User: How does an antibody grip a mostly helical surface where greasy side chains sit among acids, bases and amides? The target is a protein of the H-NS histone family from Pseudomonadota, and the binder is an antibody Fv.

Target: MNLTQLLDEISKLDNATFVELTNQLSAQRQKRAQEIQAAAEQQIAVLTGGEAKAKGKRRPAAAKYVHPQSGQTWTGQGRQPKWFSEYLEKGGNEEDLKIK

Starting design: VH: DVQLQESGPSLVKPSQTLSLTCSVTGDSITRSIWSWIRKFPGNRLEYMGYVFSSDFSFYNPSLKSRISITRDTSKNQYYLDLNSVTTEDTATYYCANVHGTYWGQGTLVTVSA VL: DIVLTQSPATLSVTPGNSVSLSCRASQSVSNFLHWYQQKSHESPRLLIKYASTLASGIPSRFRGRGRGTRFRLSINSVETEDFGMYFCQQTFDNPYTFGGGTKLEIK

Backbone model:
Amino acid sequence: MNLTQLLDEISKLDNATFVELTNQLSAQRQKRAQEIQAAAEQQIAVLTGGEAKAKGKRRPAAAKYVHPQSGQTWTGQGRQPKWFSEYLEKGGNEEDLKIK
Amino acid sequence: DVQLQESGPSLVKPSQTLSLTCSVTGDSITRSIWSWIRKFPGNRLEYMGYVFSSDFSFYNPSLKSRISITRDTSKNQYYLDLNSVTTEDTATYYCANVHGTYWGQGTLVTVSA
Amino acid sequence: DIVLTQSPATLSVTPGNSVSLSCRASQSVSNFLHWYQQKSHESPRLLIKYASTLASGIPSRFRGRGRGTRFRLSINSVETEDFGMYFCQQTFDNPYTFGGGTKLEIK
């Protein structure tokens, strides 16, 4: 099916069904954002050796997230960095930012 | 005013194809997206899939390649075909629009030798 | 597949009392969680769409809430017509899935 045929079929839908279609597009956008975040976190985890657990020692926590452009990292502990919050606000998925 | 009604056999033998029709009245089937749902003994519901157009449908992976959902706009009907049935396919089958505001009455299909 | 776990399996209540039913998703479904009622020998009836929006023709004693993985359906002052099965359904990811149901029965 080409795009013209698809748009023609969509144009026939009643209003309630059209709204449900737009809702499903929103779900798909959220899922894609999640996949992007997960892929980025996997790549970052390879580069940084993954996360470490603190067990009664004063070792620095391993970075859990990384910004794909700046390279800034966050352990996942404490306050959310602004770059992390902004990525999510733009429709990005947290999993895309994970190192691992 | 939209009404859905399932029709088809109530008894099917194992290995045969289960074929059901949903007749839609009160509006054209081109105005919505149409689905099949089934309810097993024991009150478990399964979403089987939906059809939007001849080139757009979704099928639950649990049914693998056994399922086909098609429509005929000239008859204002859509169809379920489920191949190679077993006793585990015994269920009440419902037609419904994709977002669940219109349902047929349901039809019990028993798969038995 | 996203698994929806409903609890309790059975809930006995005297008419006039209020109840709350739980649905938990194995992963986030955002607000793409819907509630259906099904009485014996009837088709499912949509009660709540998108976690909290009351479907057309549904009494205001029904209320849904939740987001992500935890959802509840509340029925204030249960009436005799409310007894039956209640199912949650997610439509966030394919395949769409239903919970195992909660039976609401007279005490």

Model: It has to cover the nonpolar patches while giving buried polar groups partners to replace water. With numbering sequential along each chain, the heavy chain mainly faces target M1 to E20, and the light chain faces E20 to K31. Every structure and outcome here comes from a model's prediction of the interface, and nothing is measured in a lab.

User: What happens with light-chain F32P and F92H? F32 lies against target N23 and A27, and F92 against A27, Q30 and K31.

Model: This mutant is predicted to bind more weakly than the starting design. The model cannot place it reliably, so its contacts are unknown. Both phenyl rings cover the small target A27, and proline and the more polar histidine may cover it less well.

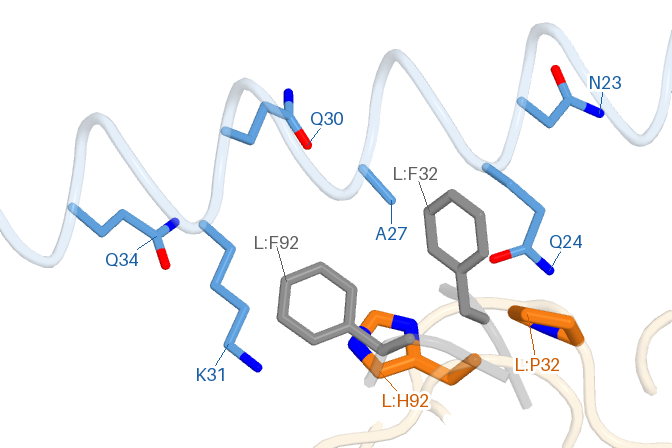
Light-chain F32P and F92H near target N23, A27, Q30 and K31, with old side chains gray, new ones orange and target residues blue. These views use one predicted model apiece and draw its polar contacts as dashes; the description keeps to bonds found in a majority of the models.

User: And heavy-chain R31L with light-chain F92T? R31 rests on target D14, and their backbones share a hydrogen bond.

Model: Predicted binding is much weaker, with no dependable pose. Leucine could keep a backbone bond, but it removes a positive charge beside an acid, while threonine is far smaller than the ring at 92. Either could be responsible.

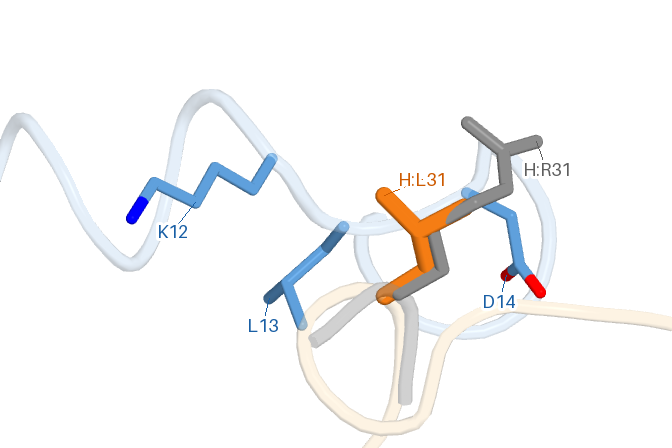
Heavy-chain R31L near target K12, L13 and D14, overlaid on the earlier pose.

User: What about heavy-chain R31F with light-chain Y50W? Y50 touches and hydrogen-bonds to target E20 and N23.

Model: The pair is predicted to weaken binding greatly, and the docking is uncertain. Tryptophan lacks tyrosine's hydroxyl and phenylalanine offers D14 no charge, so lost polar pairing is a plausible cause.

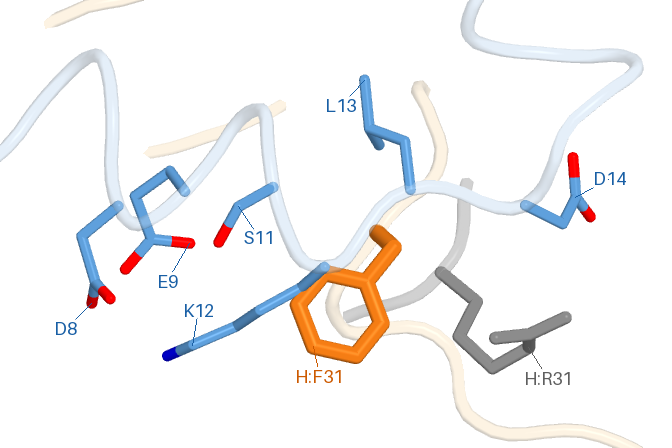
Heavy-chain R31F beside target K12, L13 and D14, superimposed on the earlier pose.

User: Take heavy-chain S32N with light-chain F92D and Y96D. S32 hydrogen-bonds to target T17, and Y96 to target Q24.

Model: This mutant is predicted to bind far more weakly, and no trustworthy arrangement emerges. Two aromatics become short acids that are costly to bury, and the one at 96 may repel target E20. The asparagine's share is unknown.

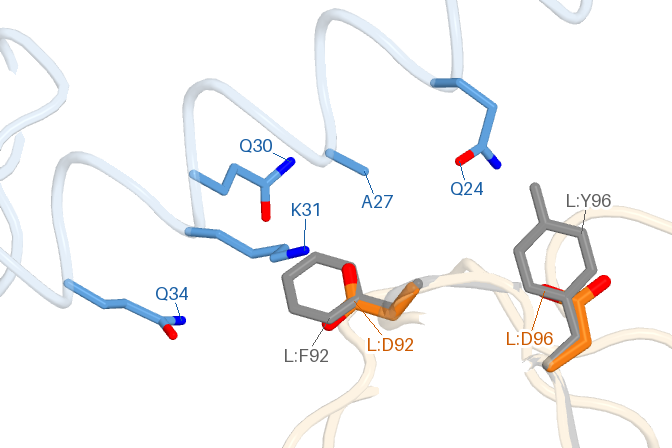
Light-chain F92D and Y96D near target Q24, A27, Q30 and K31, laid over the earlier pose.

User: How about heavy-chain S53D and light-chain D93S? S53 touches target E9, and D93 forms a salt bridge with target K31.

Model: Predicted binding is weaker. D53 reaches target M1 but sits near the like charge of E9. S93 still touches K31, with a hydrogen bond replacing the salt bridge, and heavy-chain T30 loses target K12. Repulsion from E9 is a likely contributor, though the swaps are not separated.

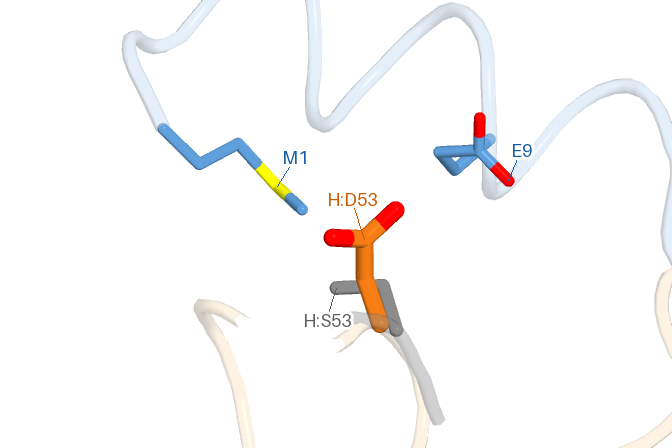
Heavy-chain S53D with target M1 and E9.

User: What if heavy-chain R31D joins light-chain F32G and Y50W? The old residues meet target D14, N23 and A27, and E20 and N23, respectively.

Model: Together they are predicted to weaken binding sharply, leaving the pose unresolved. Aspartate probably repels D14, which already has heavy-chain D27 nearby. Glycine removes the cover over A27, and the hydroxyl at 50 is gone again.

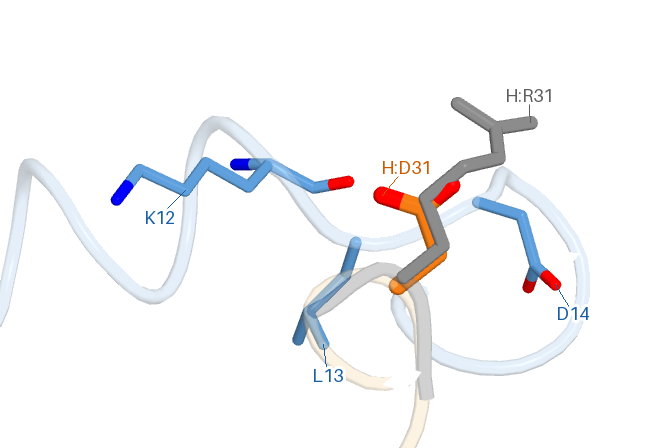
Heavy-chain R31D near target K12, L13 and D14, shown on the earlier pose.

User: And light-chain F32D with F92M, at the two rings around target A27?

Model: Predicted binding is far weaker, and the model settles on no clear placement. Aspartate is a poor partner for an alanine methyl group, and flexible methionine may not replace a flat ring.

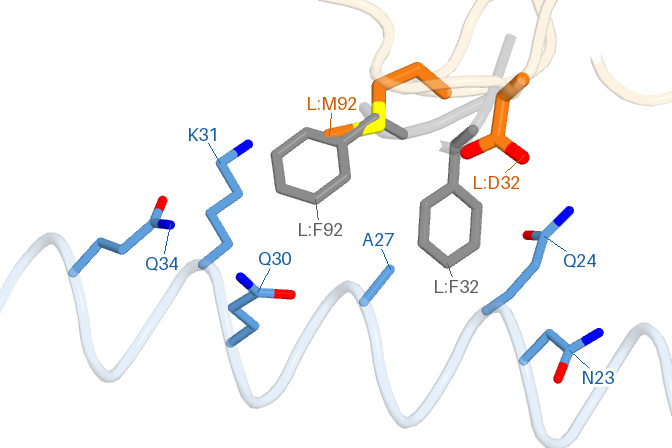
Light-chain F32D and F92M near target N23, A27, Q30 and K31.

User: What do heavy-chain F56W and light-chain F32V do? F56 lies against target M1 and L6, and F32 against N23 and A27.

Model: The mutant is predicted to bind more weakly. W56 keeps L6 but loses M1, and V32 only grazes Q24 and A27. Light-chain K49 gains a salt bridge with target E20, and light-chain T91 a hydrogen bond to Q24, but these apparently cannot offset the lost packing.

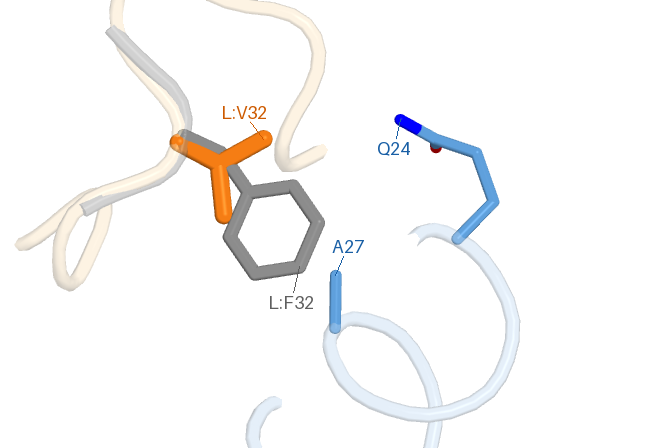
Light-chain F32V near target Q24 and A27, with the old binder overlaid on the new pose.

User: Consider heavy-chain I33T with light-chain F92W. I33 rests against target T17, while F92 spans A27, Q30 and K31.

Model: These swaps are predicted to weaken binding greatly, with no credible pose to inspect. Threonine offers less nonpolar surface, and tryptophan may be too bulky, so being aromatic may not suffice at 92.

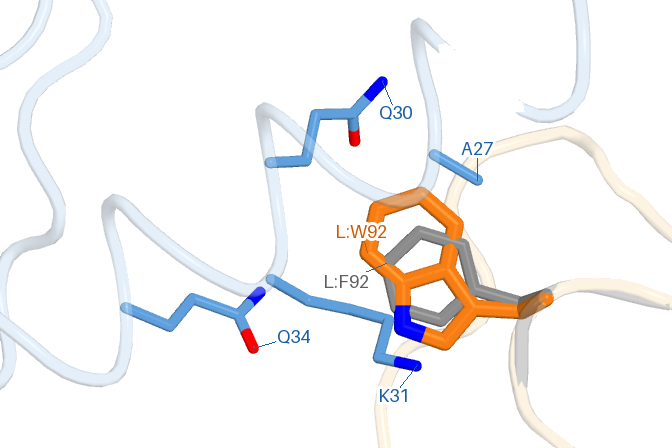
Light-chain F92W near target A27, Q30 and K31, superimposed on the earlier pose.

User: What about heavy-chain R31W with light-chain F32L and Y96F, whose old residues meet target D14, N23 and A27, and Q24, respectively?

Model: Predicted binding is much weaker, and the placement is again unreliable. All three new residues are hydrophobic, but the charge beside D14, the ring over A27 and the hydroxyl at 96 all disappear. Greasiness alone seems a poor match for this partly polar surface.

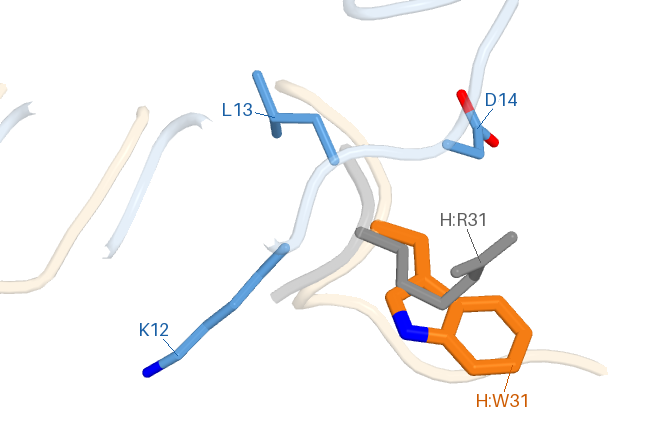
Heavy-chain R31W with target K12, L13 and D14.

User: And heavy-chain S32T with light-chain F92N? S32 bonds to target T17, and F92 covers A27, Q30 and K31.

Model: This mutant is predicted to bind far more weakly, without a well-defined pose. Threonine retains a hydroxyl, so the small polar asparagine is an obvious suspect, but the added methyl could matter too.

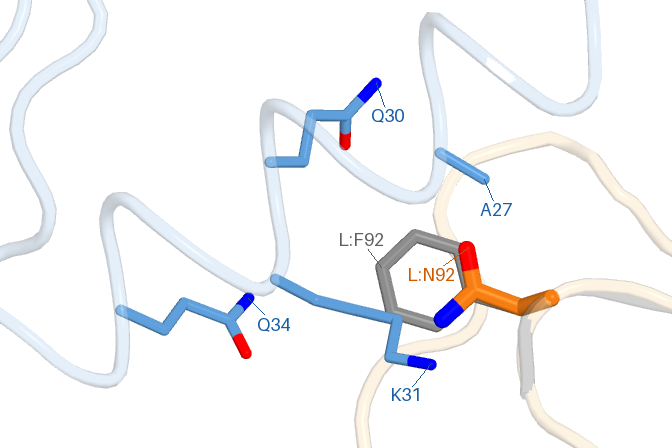
Light-chain F92N near target A27, Q30 and K31, overlaid on the earlier pose.

User: How do heavy-chain T30V and I33L fare? T30 touches target K12, and I33 touches T17.

Model: Predicted binding is essentially unchanged. The pose shifts, with V30 still against K12 and L33 now against target L13. Both swaps preserve size, and one contact may simply substitute for another. The starting design remains the best design so far.

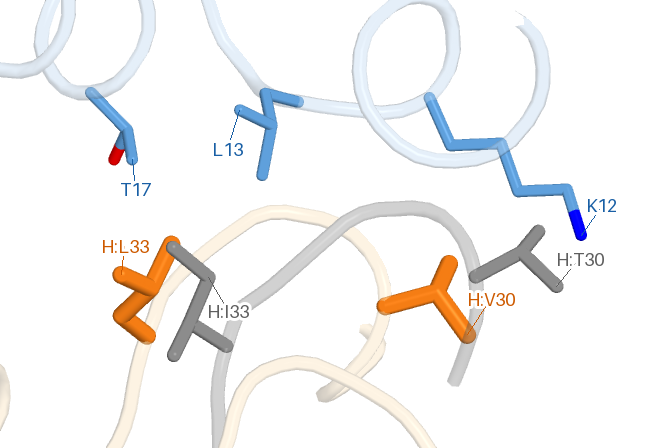
Heavy-chain T30V and I33L with target K12, L13 and T17.

User: What about heavy-chain F52L with light-chain Y96R? F52 sits among target L6, E9, I10 and L13, and Y96 hydrogen-bonds to Q24.

Model: The pair is predicted to strengthen binding, and both swaps carry forward in the best design so far. L52 touches only E9 and L13, and R96 just brushes Q24, so the contacts do not explain the gain. Attraction between the arginine and target E20 is one possibility.

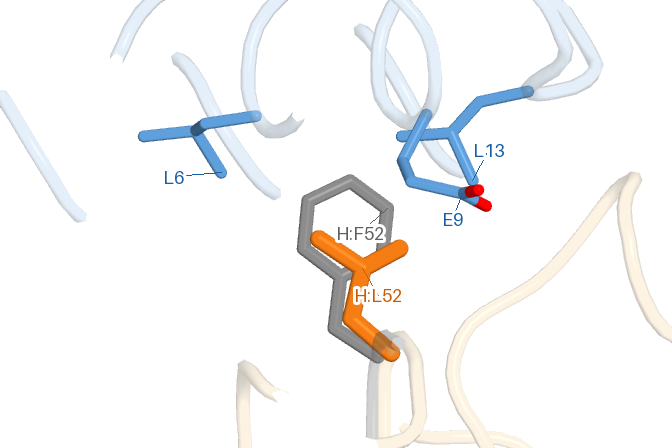
Heavy-chain F52L near target L6, E9 and L13, with the old binder laid over the new pose.

User: On that background, what do heavy-chain S32T and light-chain Y50R do? S32 bonds to target T17, and Y50 to E20 and N23.

Model: Predicted binding is much weaker than for the best design so far, so neither stays. T32 keeps the T17 bond and adds packing there. R50 forms a salt bridge with E20 and touches N23 without bonding to it, while light-chain T91 gains a hydrogen bond to Q24. These contacts hardly explain so large a drop, though tyrosine's combination of ring and hydroxyl may be difficult to replace.

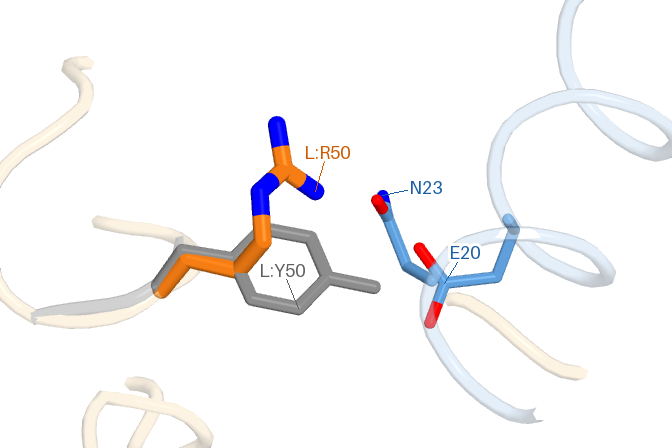
Light-chain Y50R near target E20 and N23, with the old binder superimposed on the new pose.

User: And light-chain F32Y with D93F? F32 lies on target N23 and A27, and D93 has its salt bridge with K31.

Model: This mutant is predicted to bind more tightly and becomes the best design so far. Y32 keeps its packing and adds hydrogen bonds to the backbone of N23 and A27, while F93 lies along K31. Light-chain F92 gains a backbone hydrogen bond with K31 but loses target Q34, and heavy-chain I33 picks up L13. Tyrosine probably helps by adding a polar anchor to the ring, and lysine's hydrocarbon stem can suit phenylalanine, but neither swap is isolated.

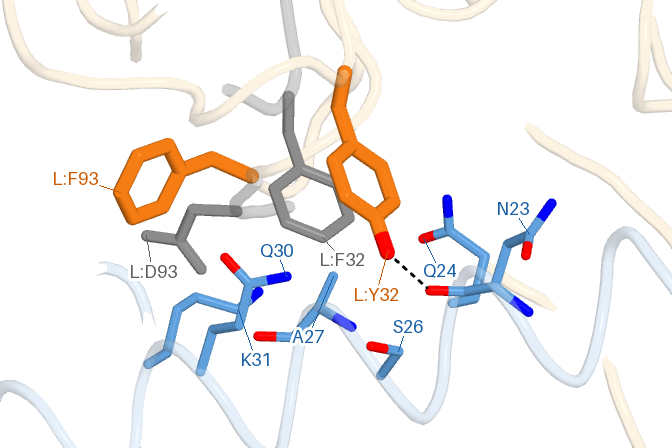
Light-chain F32Y and D93F with target N23, A27, Q30 and K31.

User: What happens with heavy-chain L52F, S57T and H99V? L52 now touches only target L13, S57 has no lasting target contact, and H99 meets A16, T17 and E20.

Model: Predicted binding is stronger, and all three carry forward. The restored F52 reaches E9, I10 and L13. V99 keeps A16 and E20 but leaves T17, T57 still makes no lasting contact, and heavy-chain I33 loses L13. Fuller packing at 52 or a nonpolar partner for A16 may help. Since both directions of the swap at 52 accompany predicted gains, the accompanying swaps may matter more.

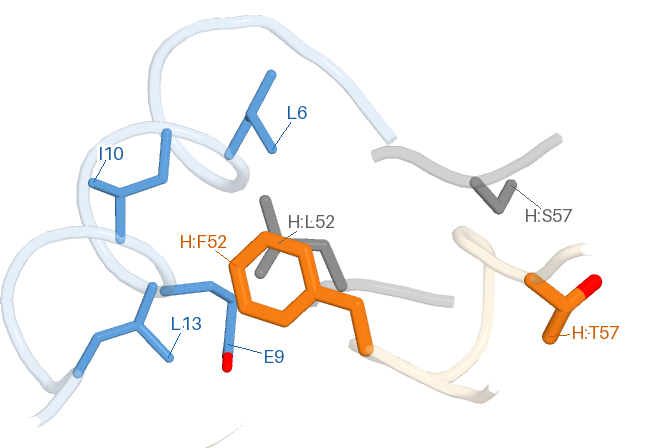
Heavy-chain L52F and S57T near target L6, E9, I10 and L13.

User: Which design is best overall?

Model: That last mutant, which differs from the start by heavy-chain S57T and H99V and light-chain F32Y, D93F and Y96R. It is predicted to bind far more tightly than the start, with moderate confidence in the interface. Here R96 forms a salt bridge with target E20.

Final design: VH: DVQLQESGPSLVKPSQTLSLTCSVTGDSITRSIWSWIRKFPGNRLEYMGYVFSSDFTFYNPSLKSRISITRDTSKNQYYLDLNSVTTEDTATYYCANVVGTYWGQGTLVTVSA VL: DIVLTQSPATLSVTPGNSVSLSCRASQSVSNYLHWYQQKSHESPRLLIKYASTLASGIPSRFRGRGRGTRFRLSINSVETEDFGMYFCQQTFFNPRTFGGGTKLEIK

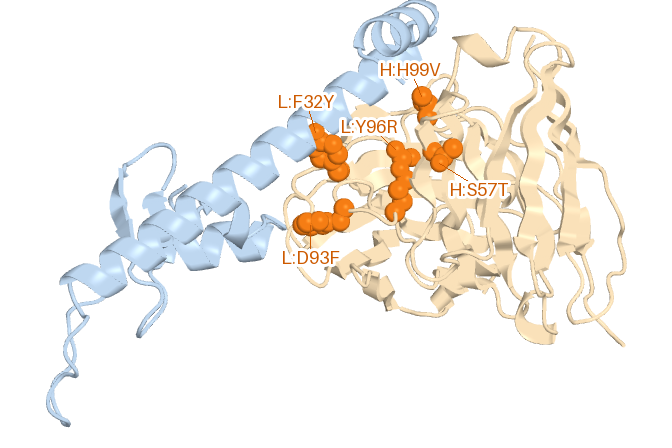
The final complex, with the target pale blue, the binder pale orange and side chains that differ from the start as orange spheres.

User: So what does this target want from a binder?

Model: The predictions favor nonpolar cover with well-placed polar partners, although combined swaps leave each preference tentative. On the heavy chain, that means F52 or leucine over target L13, F56 against L6, and a compact nonpolar residue such as V99 by A16. Framework R71 pairs with target E9, R31 sits beside D14, and S32 bonds to T17.

On the light chain, they favor tyrosines at 32 and 50 for packing and hydrogen bonds around target N23, phenylalanines at 92 and 93 along A27 to K31, and arginine at 96 near E20.

They disfavor acids facing target E9, D14 or E20, losing the ring at light-chain 32, and replacing heavy-chain R31 or light-chain Y50 or F92. A salt bridge is no guarantee, since one mutant gains a bridge and is predicted to bind much more weakly, while another gives one up and is predicted to bind more tightly.